User: How does a small binder cover a surface where exposed hydrophobic side chains lie between strand backbone and an acidic loop? My target is a DUF3168 domain-containing protein from Actinomycetes, and the binder has 70 residues.

Target: MSVQQAATALEDALRHVDGARVYRDPAGAVADPPALLVGPPRLTWEGICGGPTSATFVVYVMAAMDERAVSRLWELVPVVAAAIDEHVRDAVVTEANPGVFDAGGNNLPSYELTVEVAL

Starting binder: SEEELYRSASAWIKAAKELGNKKLEKVVVEGLLEFLPPEEAKEMAIKVLKAENYSDEEIEEILSQIPVFN

Computed backbone of the complex, before any changes:
Amino acid sequence: MSVQQAATALEDALRHVDGARVYRDPAGAVADPPALLVGPPRLTWEGICGGPTSATFVVYVMAAMDERAVSRLWELVPVVAAAIDEHVRDAVVTEANPGVFDAGGNNLPSYELTVEVAL
Amino acid sequence: SEEELYRSASAWIKAAKELGNKKLEKVVVEGLLEFLPPEEAKEMAIKVLKAENYSDEEIEEILSQIPVFN
């Protein structure tokens, strides 16, 4: 599986999540929460030759900037993780960390899911 | 869990401080009320803000924006 195929598979899996829209561009995501976005991966090589053997993605889960943000993120994160586990073979969600997603001075409360994909 | 709520609030407050995002500070502190009664939410908010090196003045300013805490 290529890096591009892994990224596409994650995006397609996220489209199964109700209650949030999948974006490819950060500006679109921060303008329309709740939003999901697949970040660029960190690539790892295990060996002397060939392409990368694994990719570590961050999947951003973003909520609207309002008093329900924390509860909305806590509802969405397990659903997002389950969608990745169900729909992406060779992917593992290893952790979810609270964070802030920022695009052009607009920022939203978020969780960052670390997803390891075997390539 | 209450510990996971504290950890999340701390991370968001730290990020909000670094970004200078006053609205996010309020959103995080106000969001504690979804999970805790007002007295406990206020106590956790103060604890988080102190741990992230906010001054007593900065803490009071943030709490004043949330009517339940006044």
């Amino acid at each position: 599986m290529s890096v591009q195929q892994a990224a596409t598979a994650l995006e397609d899996a996220l489209r199964h999540v109700d209650g949030a829209r999948v974006y490819r561009d950060p500006a679109g995501a921060v303008a329309d929460p709740p939003a999901l976005l697949v970040g660029p991966p960190r690539l790892t090589w295990e060996g002397i030759c060939g392409g990368p053997t694994s990719a570590t993605f961050v999947v951003y889960v973003m909520a609207a900037m309002d008093e329900r943000a924390v509860s909305r993120l806590w509802e969405l994160v397990p659903v997002v993780a389950a969608a990745i586990d169900e729909h992406v073979r060779d992917a593992v969600v290893t952790e979810a960390n609270p964070g802030v997603f920022d695009a052009g001075g607009n920022n939203l409360p978020s969780y960052e899911l670390t997803v390891e994909v075997a390539l | 869990s209450e510990e996971e709520l504290y950890r999340s609030a701390s991370a968001w407050i730290k990020a909000a401080k670094e970004l200078g995002n006053k609205k996010l500070e309020k959103v995080v502190v106000e969001g504690l009320l979804e999970f805790l009664p007002p007295e406990e939410a206020k106590e956790m908010a103060i604890k988080v803000l102190k741990a992230e090196n906010y001054s007593d003045e900065e803490i009071e300013e943030i709490l004043s924006q949330i009517p339940v805490f006044n």

Expert: It has to bury nonpolar surface while accommodating the polar groups around it. Here the binder's first helix lies along the target's strands and reaches target W74, while its second meets the loop at target M65 to E67 and the adjoining helix. Every structure and change in binding is computed, not measured. Each mutant is compared with the parent sequence, the best design up to that point.

User: Does the mutant with E to L at position 4 and L to F at position 19 lose affinity?

Expert: No, predicted affinity is preserved, and a tie leaves the parent sequence in place. In the binder's first helix, E4 rests on target W74 and L19 on target V100 and N107. The mutant cannot be placed reliably, so its contacts are unknown.

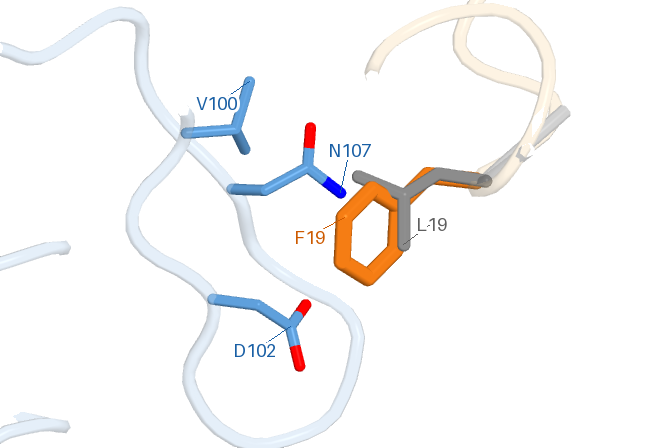
L to F at position 19 near target V100, D102 and N107, with the old side chain gray, the new one orange and target residues blue. These views use one predicted model apiece and draw its polar contacts as dashes; only those that persist from model to model count as bonds in the text.

User: Up, down, or flat: binding after A to K at position 15?

Expert: Flat, as predicted here, so the parent sequence stays. Binder A15, in the first helix, touches target V100. Lysine, whose charge sits at the end of a hydrocarbon stem, meets the same valine and finds no new partner.

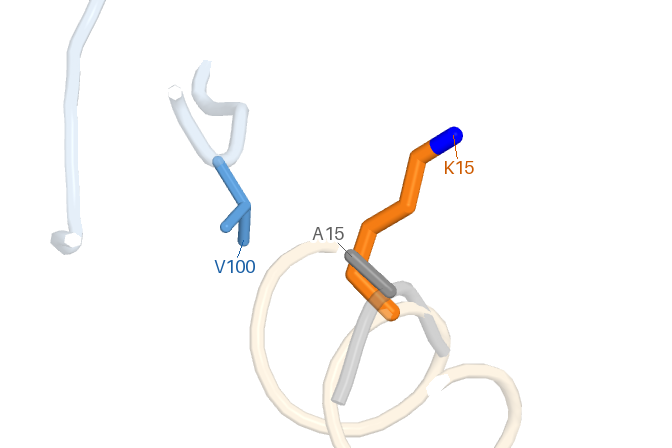
A to K at position 15 beside target V100.

User: Do E to W at position 4 and F to N at position 35 tend to improve or spoil binding?

Expert: They seem to do neither in the predictions, and are not kept. Binder W4 retains target W74 and adds Y111. In the second helix, F35 lay against target V70, S71 and W74, whereas asparagine only grazes the first two. Binder E34 gains a hydrogen bond to target S71, so gains may offset losses.

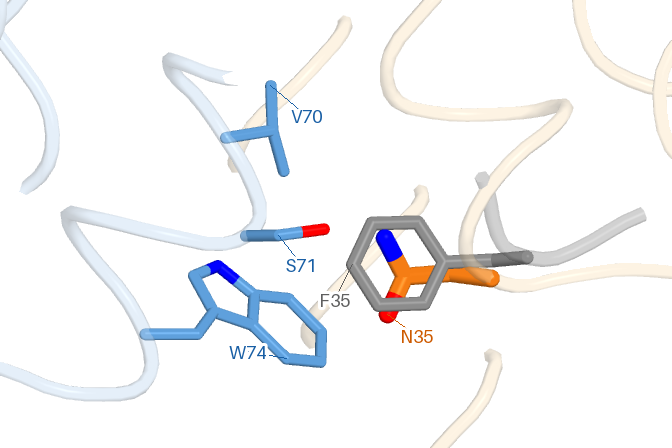
F to N at position 35 with target V70, S71 and W74.

User: Would S to A at position 1 help or hurt the interaction?

Expert: Neither, really, as modelled, so serine stays. It sits at the binder's tip and only brushes target W74, which may leave little to lose. The mutant's placement is uncertain.

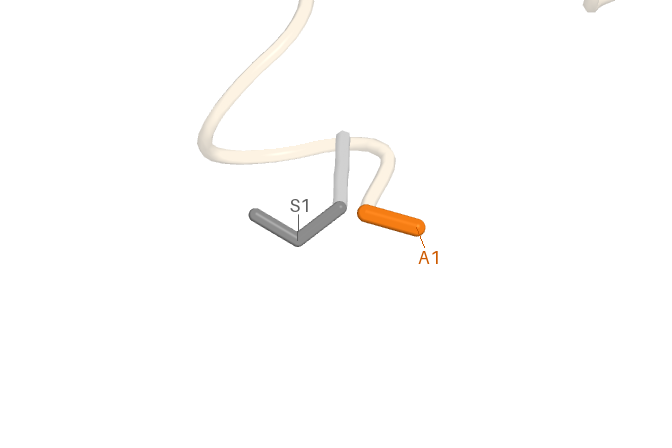
S to A at position 1, with no target residue near enough to draw.

User: Tell me if E to I at position 30 compromises binding.

Expert: No, predicted binding is intact, with no change of parent sequence. Binder E30, in the second helix, lies against target E67, bringing two negative charges together. Isoleucine keeps the contact without the charge, while binder L24 loses touch with target V100. Relieving that repulsion is apparently not enough here.

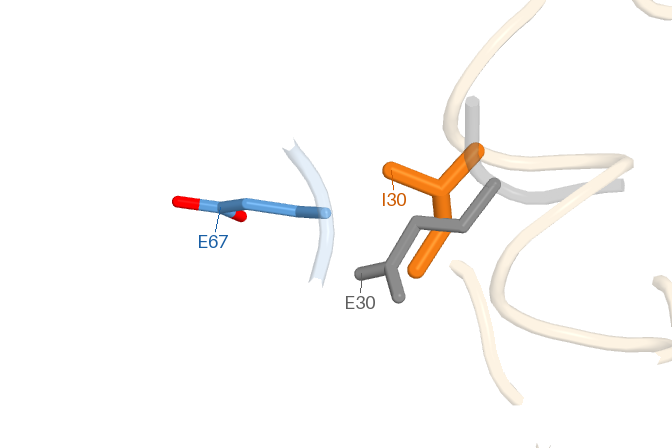
E to I at position 30 next to target E67.

User: Hypothetically, would F to A at position 35 make this binder worse or better?

Expert: Neither better nor worse, by prediction, and the edit is set aside. Alanine gives up the ring's contacts with target V70, S71 and W74 and forms no lasting replacement. The ring seems to contribute less than its contacts suggest.

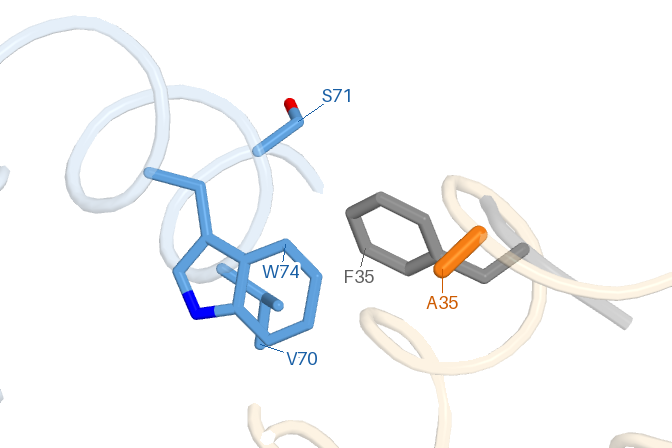
F to A at position 35 with target V70, S71 and W74.

User: Does the mutant with W to Y at position 12 and F to K at position 35 lose affinity?

Expert: No, computed affinity is preserved, though neither edit is adopted. From the first helix, binder W12 nestles against target V70, L73, P98, G99 and Y111, and hydrogen bonds to the backbone of G99 and S110. Tyrosine keeps a ring there, while lysine removes the one beside target W74. Without a dependable pose, their contacts cannot explain the tie.

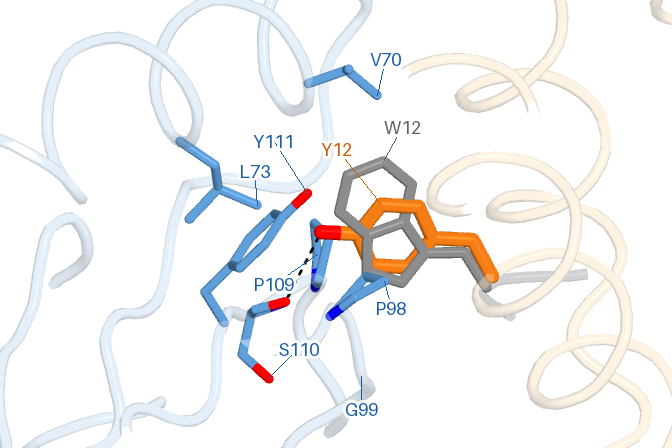
W to Y at position 12 among target V70, L73, P98 and Y111.

User: Up, down, or flat: binding after W to K at position 12?

Expert: Down, in the prediction, so tryptophan stays. The mutant has no trustworthy pose, but a likely cause is that a flexible, charged chain replaces a broad ring in a largely nonpolar hollow, where shedding water from a charge is costly.

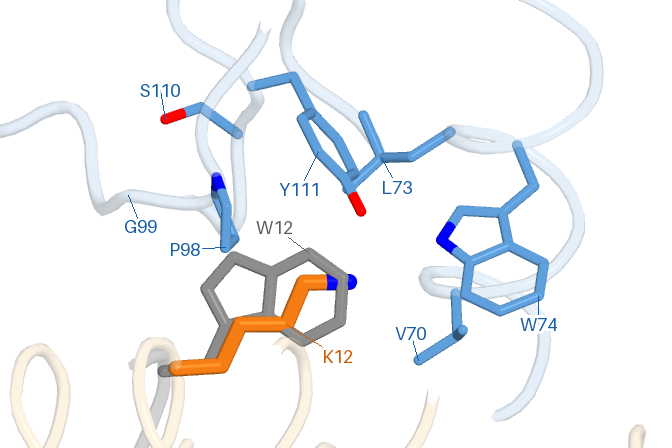
W to K at position 12, overlaid on the parent sequence's pose, with target V70, L73, P98 and Y111.

User: Does W to F at position 12 tend to improve or spoil binding?

Expert: It is predicted to do neither, and is not kept. Its contacts are unresolved, but phenylalanine and tyrosine are both tolerated where lysine is not. This suggests that an aromatic ring matters more than tryptophan's hydrogen bonding.

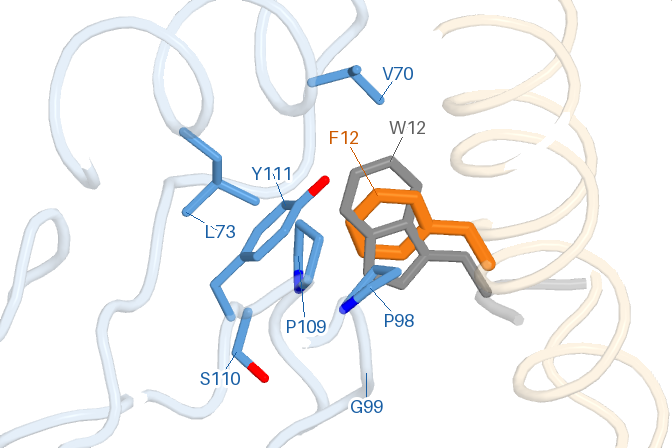
W to F at position 12 among target V70, L73, P98 and Y111.

User: Would W to F at position 12 together with A to Q at position 15 help or hurt?

Expert: Neither, according to the predictions, so the parent sequence stands. Binder F12 sits against target V70, P98, P109 and Y111, without tryptophan's hydrogen bonds. Binder Q15 extends to target G99 and hydrogen bonds to the backbone of V100. Meanwhile binder S8 loses its packing against target P98, and binder L24 against target V100 and P109, so the changes may cancel.

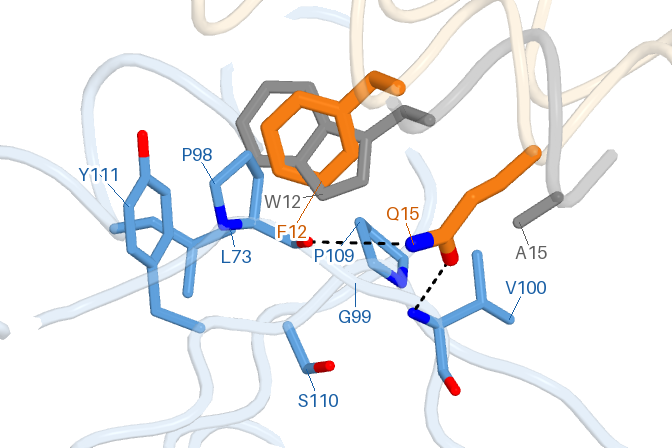
W to F at position 12 and A to Q at position 15 with target P98, G99, V100 and Y111.

User: Tell me if this set compromises binding: E to K at position 4, R to A at position 7, A to I at position 11 and L to Q at position 24.

Expert: Yes, predicted binding is compromised, and the set is dropped. In the parent sequence, E4 meets target W74, R7 skims target A96 to P98, A11 touches target P98, and the second helix's L24 sits among target M65, V100 and P109. Polar glutamine may suit that greasy cluster poorly, but with four edits and an uncertain pose, none can take the blame.

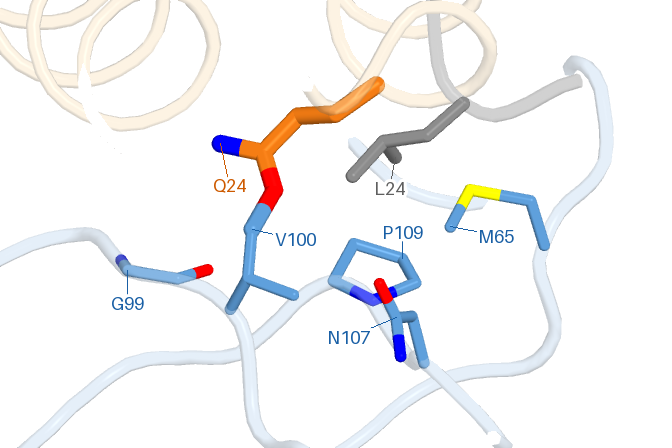
L to Q at position 24 with target M65, V100 and P109.

User: Hypothetically, would N to Q at position 21 and V to K at position 27 make binding worse or better?

Expert: Worse, as computed, so both are discarded. Binder N21, in the loop between the first two helices, hydrogen bonds to target N107, and binder V27 leans on target M65 and D66. A longer amide could misalign the bond, or lysine could fit poorly against methionine. No reliable pose or single edit separates these possibilities.

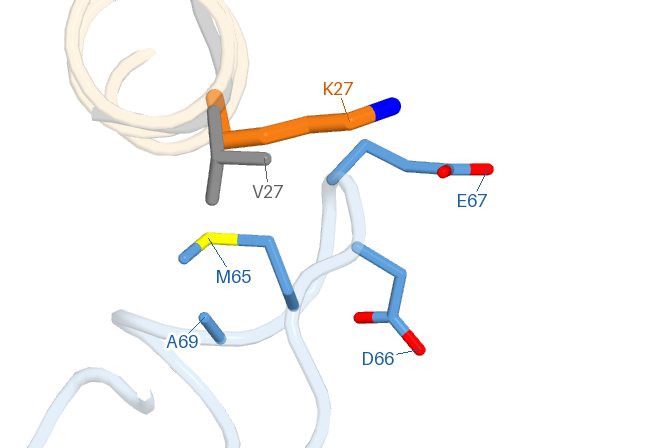
V to K at position 27 near target M65, D66 and E67.

User: Is affinity lost with S to A at position 1, E to D at position 2, E to I at position 30 and E to G at position 34?

Expert: No, this mutant gains predicted affinity and becomes the parent sequence. Binder position 1 still just brushes target W74, and position 2 still has no steady partner. I30 keeps contact with target E67, and binder L24 again loses target V100. Binder E34 skimmed target E67, R68 and S71, whereas glycine skims only S71. Removing two negative charges near the acidic loop may help. However, the edits at positions 1 and 30 were each flat alone and the others are not isolated, so credit goes to the set.

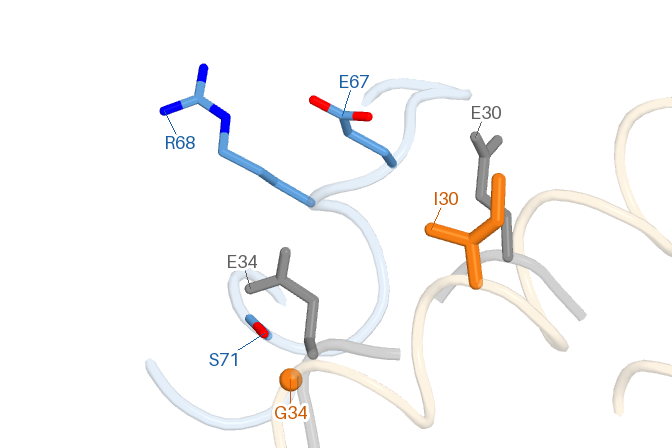
E to G at position 34 and E to I at position 30 with target E67, R68 and S71.

User: Up, down, or flat: binding after A to V at position 11 and F to L at position 35?

Expert: Up, by prediction, and both edits join the parent sequence. Binder V11 meets target P98 as alanine did, with more nonpolar surface to offer its ring. L35 keeps target S71 and W74 but gives up V70. A snugger fit is plausible, though the contacts don't show which edit matters.

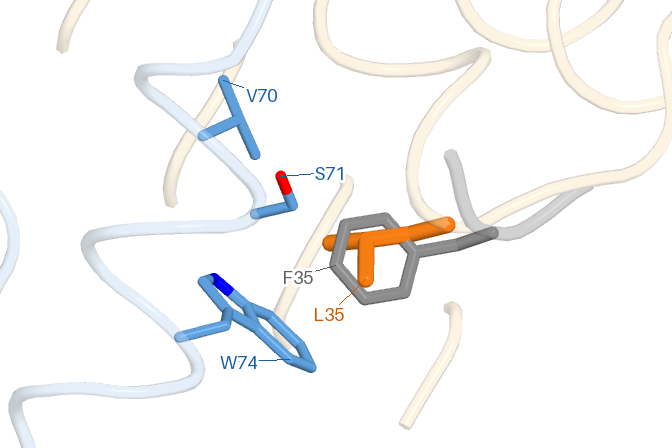
F to L at position 35 with target V70, S71 and W74.

User: Does K to R at position 23 tend to improve or spoil binding?

Expert: As modelled, it seems to do neither, so lysine stays. Both side chains reach from the second helix to target M65, and arginine adds a hydrogen bond to its backbone. Competition from water may make that bond worth little.

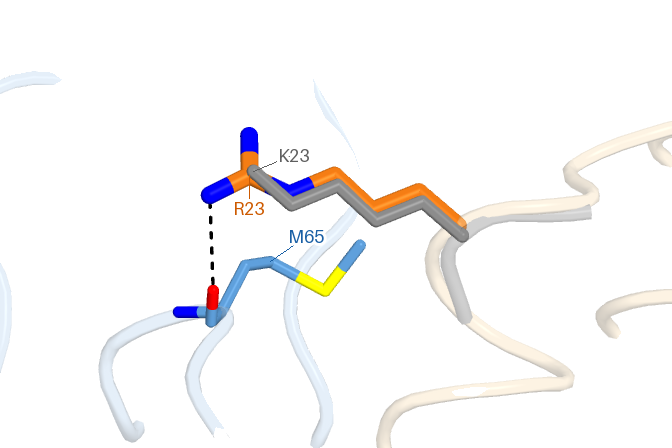
K to R at position 23 beside target M65.

User: Would V to Y at position 28 and G to Y at position 31 help or hurt?

Expert: They are predicted to hurt badly, and are rejected. In the binder's second helix, V28 lightly touches target V70, and G31 grazes target E67 and V70. The mutant cannot be placed with confidence, but two large rings probably find no room, pushing the helix away or disturbing the binder's fold. Light contact need not mean spare space.

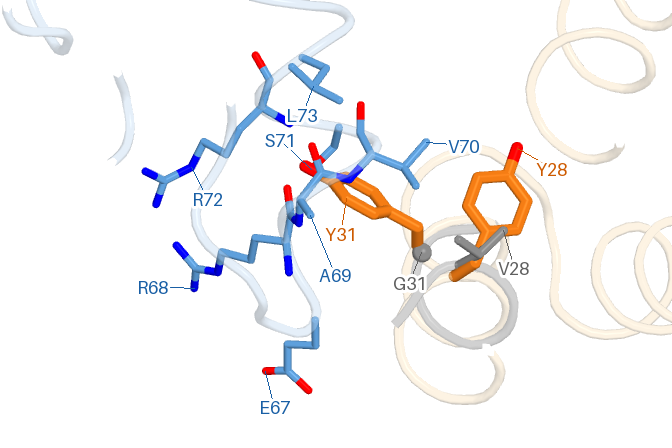
V to Y at position 28 and G to Y at position 31, overlaid on the parent sequence's pose, with target E67 through L73.

User: Tell me if A to K at position 15 compromises binding in the current parent sequence.

Expert: It doesn't; it greatly strengthens predicted binding and is kept. Lysine lies against target V100 just as alanine did, so the contacts don't explain the gain. The same edit was flat in the starting binder, which suggests that its value depends on the edits adopted since.

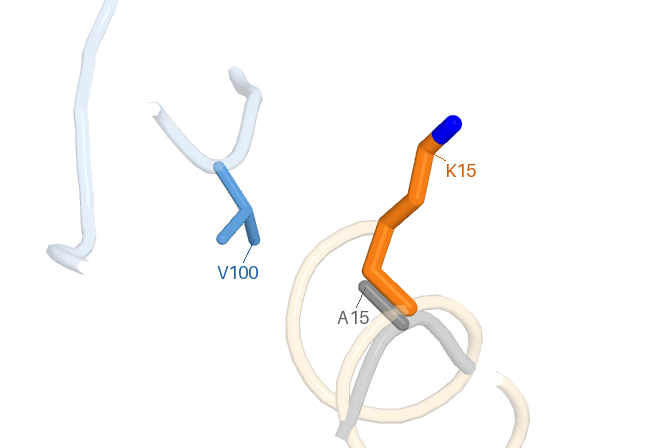
A to K at position 15 with target V100.

User: Which design is best overall, and what does this target want from a binder?

Expert: That mutant is best, with a confidently modelled interface and far better predicted binding than the start. It carries A1, D2, V11, K15, I30, G34 and L35.

Final binder: ADEELYRSASVWIKKAKELGNKKLEKVVVIGLLGLLPPEEAKEMAIKVLKAENYSDEEIEEILSQIPVFN

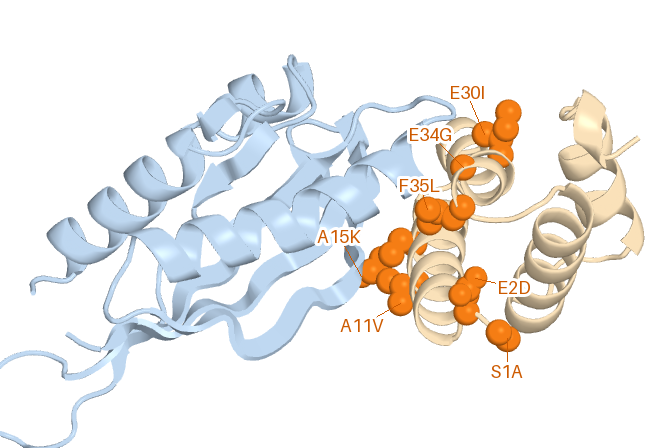
The final complex, with the target pale blue, the binder pale orange and side chains changed from the start as orange spheres.

The predictions favor an aromatic ring at binder position 12, seated among target V70, L73, P98 and Y111. Beside it, S8 hydrogen bonds to target Y111, V11 covers target P98, and K15 lies on target V100, paying off only in the later background. Binder E4 and L5 meet target W74, as does L35, although position 35 tolerates very different side chains.

Toward the other end, they favor keeping nonpolar L24 and V27 against target M65, and N21 bonded to target N107, though that evidence comes from combined edits. Position 23 accepts lysine or arginine. Near target E67, they favor uncharged residues at positions 30 and 34, as part of a set.

They disfavor lysine at position 12 and paired bulky rings at positions 28 and 31, and they give little reason to pursue an extra hydrogen bond for its own sake.